Edits to a minibinder against a bacterial PilZ domain protein

The target was a bacterial PilZ domain-containing protein.

Target sequence: MDKKRIAKRITAGYKAEITYEGITYHGVVENLSETGASITLVIQEKERDFIPGKALKLKFEIQPGETLDLNCTIKWSTKLPPHGLINGIGVVIIDPPWKESSNFL

Starting binder sequence: EEILTIKDELFRADIIYSFENKEAIITKIYLVPGEPTKIETKILKGVTEEQYKKALGNAILGALNYRVEVHHRLNQ

Predicted starting complex, target first:
Amino acid sequence: MDKKRIAKRITAGYKAEITYEGITYHGVVENLSETGASITLVIQEKERDFIPGKALKLKFEIQPGETLDLNCTIKWSTKLPPHGLINGIGVVIIDPPWKESSNFL
Amino acid sequence: EEILTIKDELFRADIIYSFENKEAIITKIYLVPGEPTKIETKILKGVTEEQYKKALGNAILGALNYRVEVHHRLNQ
């Protein structure tokens, strides 16, 4: 039985950039866990589908002066009102730099 | 006419946009525990539907960034 990973930190809010298929989007990281993130993006250009399984790059400042640039795989995506201007996106982070694989129960 | 409410944890915006008159009324309400509520109203004239949607997207992004800013300030 695999141990349920736990969110090490419930840190709300990092300004974020997402690069997906050559286009940069802006939003925030809502939640960050050992292996993943949930992100809210604002879409002001032509609508685009964020397809589960596809790669994207996530860039955000975790501390003043310290920017992380992470490779991610899309886990889920949801379009939100109004006018399709918001996408909620869940990603898996490949080789997260903060990852410690052991968590005690 | 379009009437919208944008809500986030620390922010609310009430928006009225007239497609006919190309005018938007945007009332932003900033909600921070322990601080007086701040209210700002802006009237945009001569805005097309496309320009309105861009302004709406900017307002939403501003709300998200505001939440991040307040959380960072309160954690100092």
């Amino acid at each position: 039985m695999d141990k349920k990973r736990i969110a090490k930190r419930i840190t709300a809010g990092y300004k974020a950039e997402i690069t997906y298929e050559g286009i940069t989007y802006h939003g925030v990281v809502e939640n960050l866990s050992e292996t993943g993130a949930s992100i809210t993006l604002v879409i002001q250009e032509k609508e685009r589908d964020f397809i589960p399984g596809k790669a994207l790059k996530l860039k955000f400042e975790i501390q003043p002066g310290e920017t992380l640039d992470l490779n991610c795989t899309i886990k889920w995506s949801t379009k939100l009102p109004p006018h399709g201007l918001i996408n909620g996106i869940g990603v898996v982070i490949i080789d997260p730099p903060w990852k410690e694989s052991s968590n005690f129960l | 006419e379009e009437i919208l409410t944008i809500k986030d944890e620390l922010f609310r915006a009430d928006i009225i946009y007239s497609f006919e008159n190309k005018e938007a009324i945007i009332t932003k309400i900033y909600l921070v525990p322990g601080e007086p509520t701040k209210i700002e109203t802006k009237i945009l004239k001569g805005v097309t539907e496309e320009q309105y949607k861009k302004a709406l997207g900017n307002a939403i992004l501003g709300a998200l960034n505001y939440r991040v800013e307040v959380h960072h300030r309160l954690n100092q």

Binding was never measured; every structure and outcome here is a computer prediction.

1. Lysine in place of Asn65 and tyrosine in place of Arg67, both in the binder's helix, were predicted to destabilize the complex greatly relative to the parent, the best design so far. Asn65 had rested against target Lys15, and Arg67 had formed a salt bridge with target Glu30. The variant had no reliable placement. Charge repulsion at Lys15 or loss of the bridge could have been responsible.

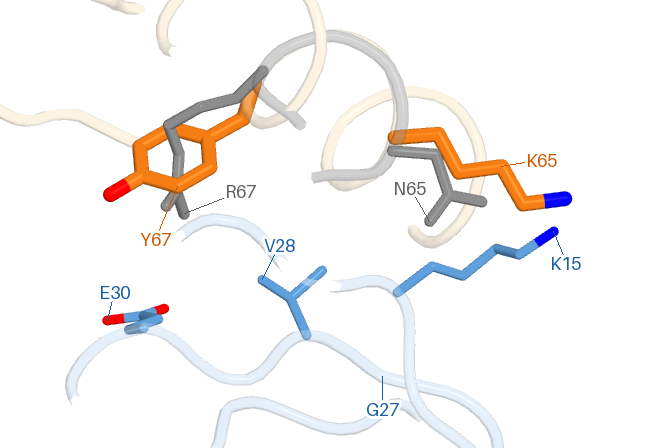
Lysine at 65 and tyrosine at 67 near target Lys15, Val28 and Glu30, with old side chains gray, new ones orange and target residues blue. Only one of the repeated predictions is pictured each time, with dashes for its possible hydrogen bonds; the description keeps to bonds found in a majority of the models.

2. With valine in place of the helix residue Leu64, the binder was predicted to bind far more weakly. Leucine had packed against target Val28, whereas the variant could not be positioned with confidence. Valine is shorter and less suited to helices, and either property may have mattered.

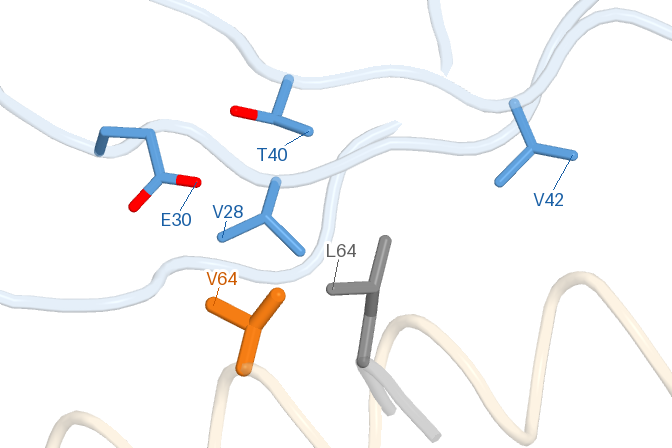
Valine in place of Leu64, near target Val28, Thr40 and Val42.

3. Methionine in place of Leu56 and asparagine in place of Val68 made a variant far inferior by the score. These helix residues had covered separate target patches, Leu56 at Pro82 and Leu85, and Val68 at Gly13, Tyr14 and Lys15. No dependable complex emerged, and the two effects could not be separated.

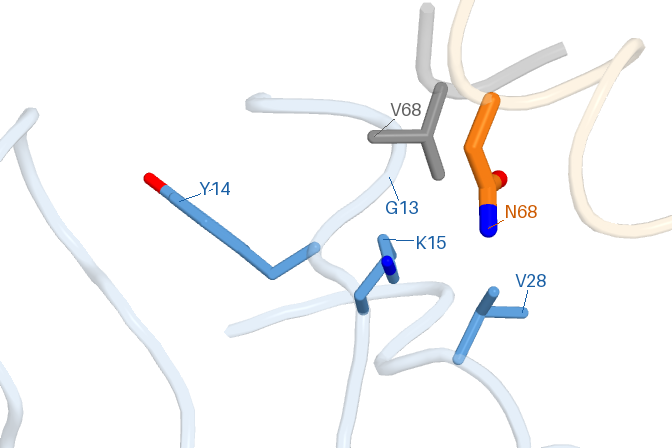
Asparagine in place of Val68, overlaid on the parent's pose near target Gly13, Tyr14 and Lys15.

4. Aspartate in place of Glu2, in the first strand, and phenylalanine in place of Leu61, in the helix, were predicted to destabilize the complex severely. Glu2 had hydrogen-bonded to target His83, and Leu61 had lain against target His26 and Val42. The variant's position was uncertain, though a bulky ring might have crowded leucine's site.

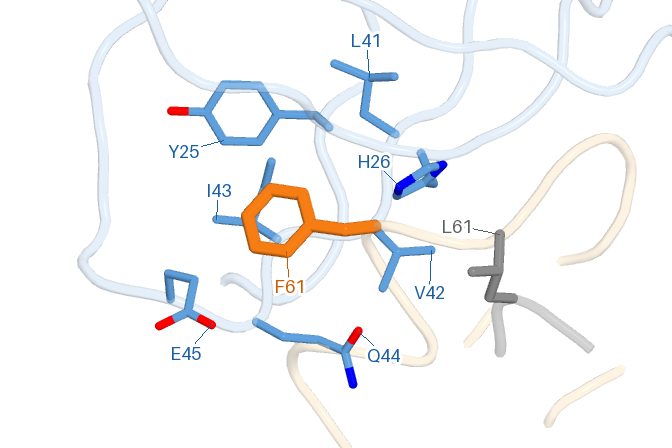
Phenylalanine in place of Leu61, overlaid on the parent's pose near target His26 and Val42.

5. A variant with arginine in place of His71 and phenylalanine in place of His72 was predicted to bind much more weakly. Of these helix neighbors, only His71 had steadily touched the target, at Ala12. With no trustworthy structure for the variant, the cause remained unclear.

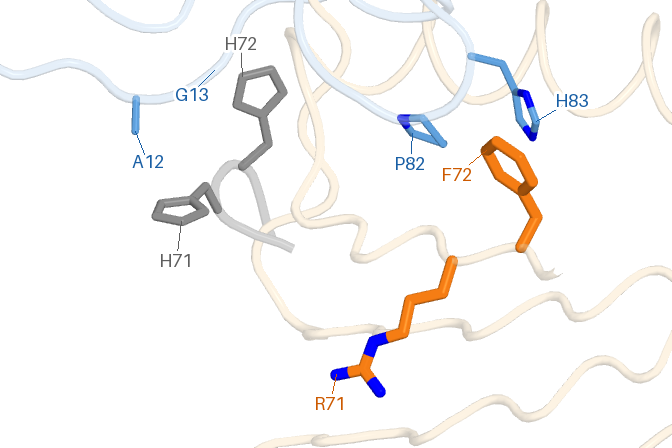
Arginine at 71 and phenylalanine at 72, overlaid on the parent's pose with target Ala12 and Gly13.

6. Alanine in place of Glu2 was, on its own, far inferior by the score, and the binder found no convincing placement. A methyl group cannot make glutamate's hydrogen bond to target His83, although this variant could not distinguish that loss from other effects on the strand.

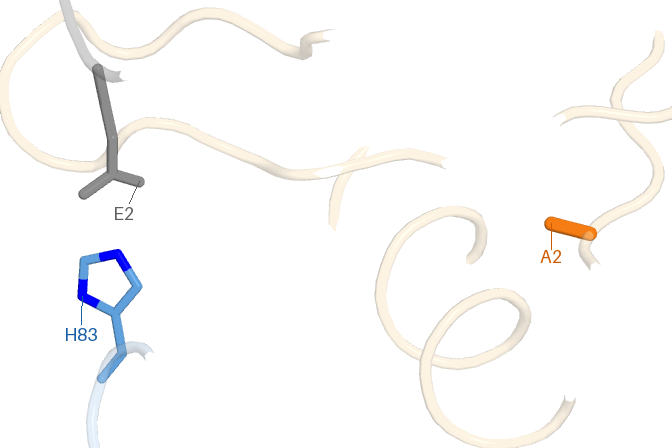
Alanine in place of Glu2, overlaid on the parent's pose beside target His83.

7. Methionine in place of Val68 was predicted to weaken binding sharply. Valine's fit against target Gly13, Tyr14 and Lys15 gave way to an uncertain arrangement. Considered alongside the asparagine variant, this suggested a shallow site suited to a compact, nonpolar side chain.

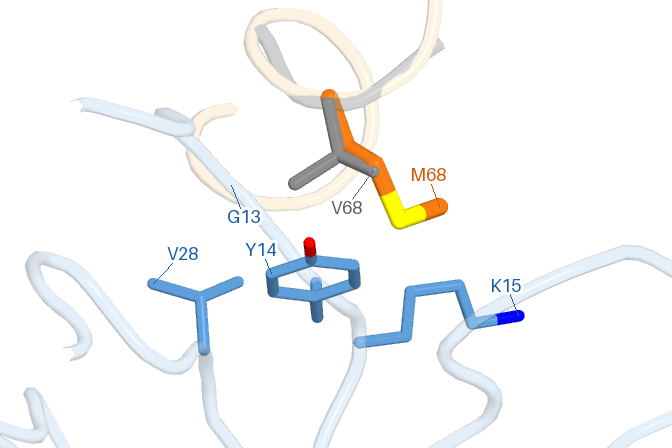
Methionine in place of Val68, overlaid on the parent's pose near target Gly13, Tyr14 and Lys15.

8. Alanine in place of Leu4, in the first strand, was predicted to destabilize the complex, plainly but less severely. Leucine had reached the ring of target Pro82, while alanine made no lasting contact. The edit probably removed useful hydrophobic cover from that target loop.

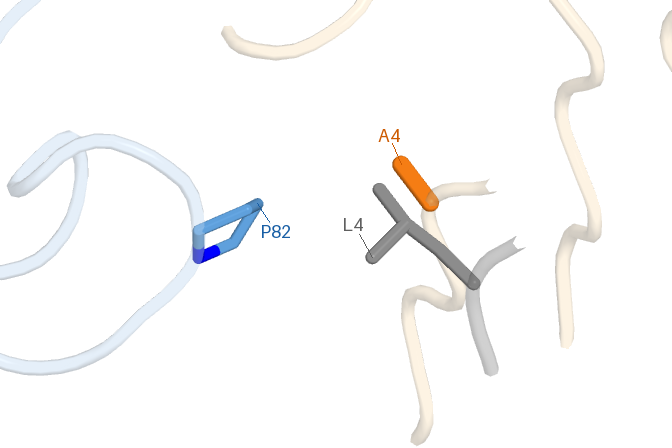
Alanine in place of Leu4, beside target Pro82.

9. Glutamate in place of Lys53, in the helix, left the score about level. The side chain traded packing against target His83 for a salt bridge with target Lys46. Binder Glu2 also lost its hold on His83, while binder Tyr17 reached target Pro82. Gains and losses apparently cancelled, and the starting design remained the parent.

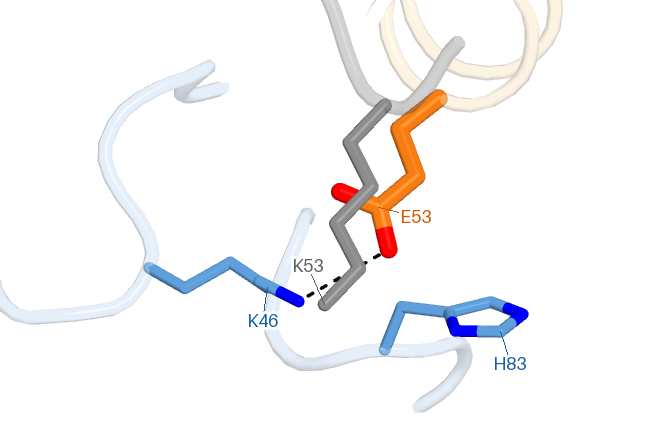
Glutamate in place of Lys53, with target Lys46 and His83.

10. With arginine in place of Glu2 and glutamate in place of the helix residue Asn58, the variant was predicted to bind more tightly, and it became the parent. Arg2 had no stable target contact, and Glu58 only grazed target Gln44, to which asparagine had hydrogen-bonded. The gain may have been indirect: binder Tyr52 now hydrogen-bonded to target His83, Tyr17 met target Pro82, and Leu4 moved from Pro82 to target Ile86. Neither edit could be credited alone, but Glu2's hydrogen bond was evidently dispensable, leaving the alanine result in variant 6 unexplained.

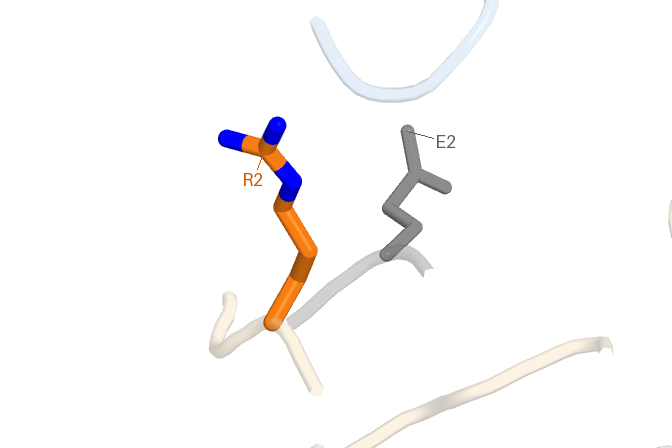
Arginine in place of Glu2, with the old binder overlaid on the new pose and no target residue close enough to draw.

11. Alanine in place of Lys53 was far inferior to the new parent by the score. Lysine had lain against target His83, whereas alanine merely brushed target Leu85. Since glutamate had been tolerated in the earlier parent, a side chain long enough to reach a partner seemed more important than positive charge.

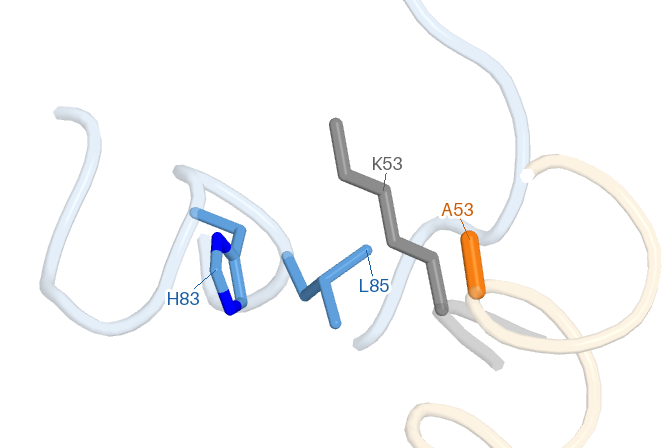
Alanine in place of Lys53, near target His83 and Leu85.

12. Tyrosine in place of Phe19, in the second strand, was predicted to destabilize the complex greatly. Phe19 had made no regular target contact, so the contacts did not explain why this variant lacked a reliable placement. The added hydroxyl may have disturbed the binder's own packing.

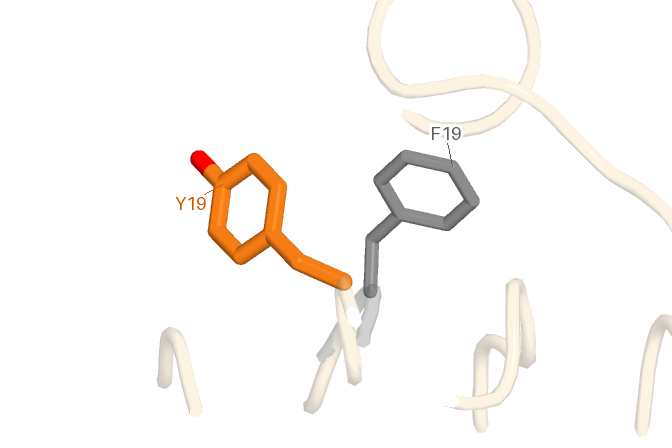
Tyrosine in place of Phe19, overlaid on the parent's pose with no target residue close enough to draw.

13. The variant with tryptophan in place of Leu56 was predicted to bind far more weakly. Leucine had fitted against target Pro82 and Leu85, but no credible complex formed with tryptophan. Its large, rigid rings probably could not fit against this loop.

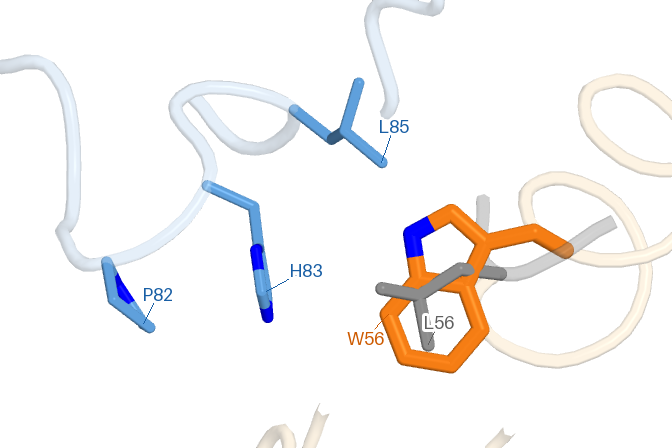
Tryptophan in place of Leu56, near target Pro82, His83 and Leu85.

14. Alanine in place of Gly57 was predicted to stabilize the complex and was carried forward. Glycine had only skimmed target Val42, Gln44 and Leu85, whereas alanine packed against Gln44 and Leu85. The methyl group likely filled a small gap and may also have steadied the binder's helix.

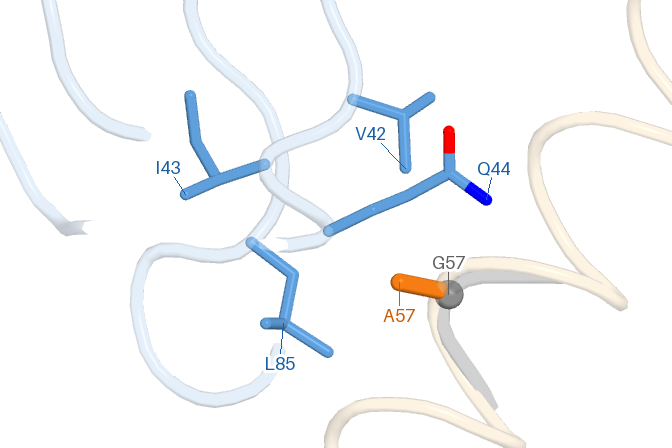
Alanine in place of Gly57, near target Val42, Gln44 and Leu85.

15. Glutamine in place of Lys53 and asparagine in place of Ala57 gave a variant far inferior by the score. Gln53 left target His83 to touch Gln44 and hydrogen-bond to Glu45, and Asn57 met target Val42 instead of Gln44 and Leu85. Binder Arg2 gained a salt bridge with target Glu45 and contact with His83, but binder Tyr17 and Tyr52 lost Pro82 and His83, respectively. The new polar links apparently did not compensate, though neither edit was isolated.

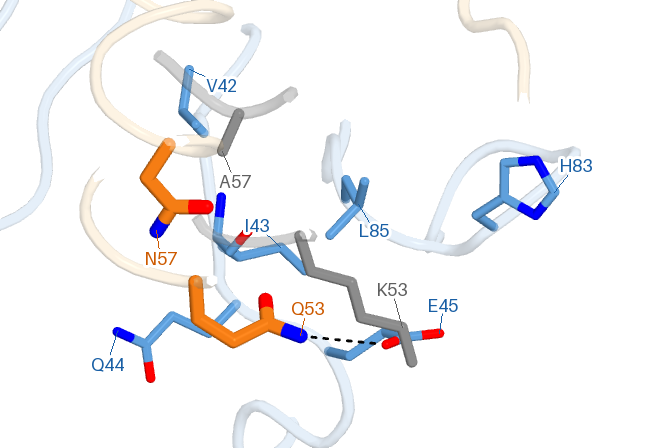
Glutamine at 53 and asparagine at 57, near target Val42, Gln44, Glu45, His83 and Leu85.

16. Methionine in place of Leu56 and valine in place of Ile60, a helical turn apart, were predicted to weaken binding greatly. Met56 hardly reached leucine's partners, target Pro82 and Leu85. Val60 kept target Ile86 and gained Val42 but lost Pro82 and Leu85. Binder Ala57 and Leu61 also lost target Leu85 and Val42, respectively, suggesting that the pair loosened the whole hydrophobic patch.

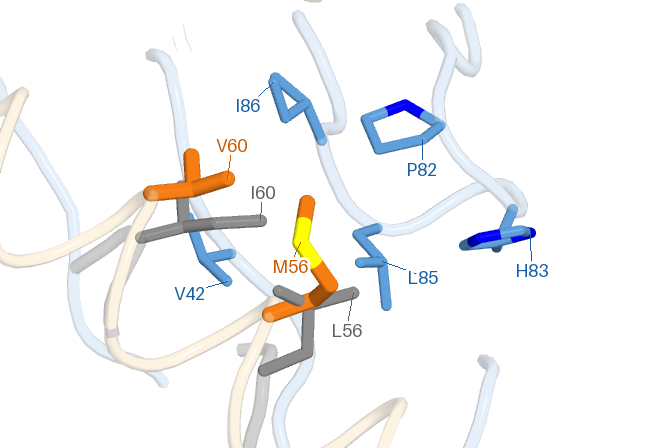
Methionine at 56 and valine at 60, near target Val42, Pro82, Leu85 and Ile86.

17. Tyrosine in place of Asn65 was superior by the score and was kept. Asparagine had touched only target Lys15, while tyrosine covered both Lys15 and Val28. Its broad ring probably suited lysine's hydrocarbon stem and the nonpolar valine. Binder Leu4 also shifted from target Ile86 back to Pro82.

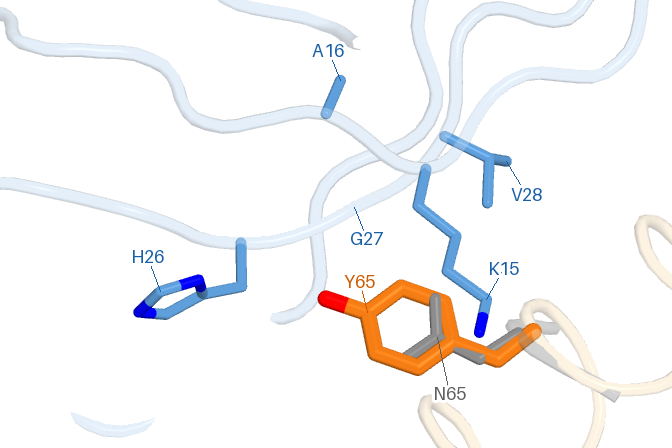
Tyrosine in place of Asn65, near target Lys15 and Val28.

The best design was variant 17, carrying Arg2, Ala57, Glu58 and Tyr65. It was predicted to bind far more tightly than the starting design, with a confidently modelled interface.

Final binder sequence: ERILTIKDELFRADIIYSFENKEAIITKIYLVPGEPTKIETKILKGVTEEQYKKALAEAILGALYYRVEVHHRLNQ

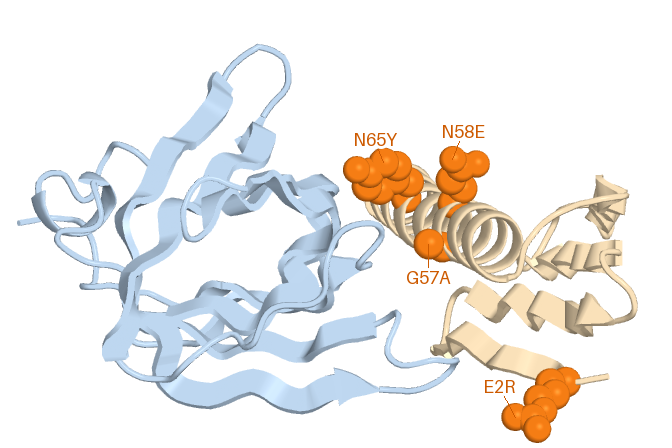
The final complex, with the target pale blue, the binder pale orange and side chains that differ from the start as orange spheres.

The predictions favored a helix spanning two target surfaces. Around the target's Pro82 to Ile86 segment, they favored closely fitted hydrophobic side chains at binder Leu4, Leu56 and Ile60, with a small alanine at 57. Binder Tyr17 added cover for Pro82, while Tyr52 and the long Lys53 held His83.

On the target's strands, the favored binder residues were Leu61 against His26 and Val42, aromatic Tyr65 over Lys15 and Val28, and compact Val68 against Gly13, Tyr14 and Val28. Binder Arg67 and Glu69 complemented the charges of target Glu30 and Lys15, and binder His72 hydrogen-bonded to the backbone of target Gly13, although none of these three was tested alone.

The predictions argued against shortening binder Leu4, Lys53 or Leu64, enlarging Leu56 or Val68, and adding a hydroxyl to Phe19. Overall, they favored filling small gaps while preserving the existing packing, and new salt bridges brought no net gain when other contacts were lost.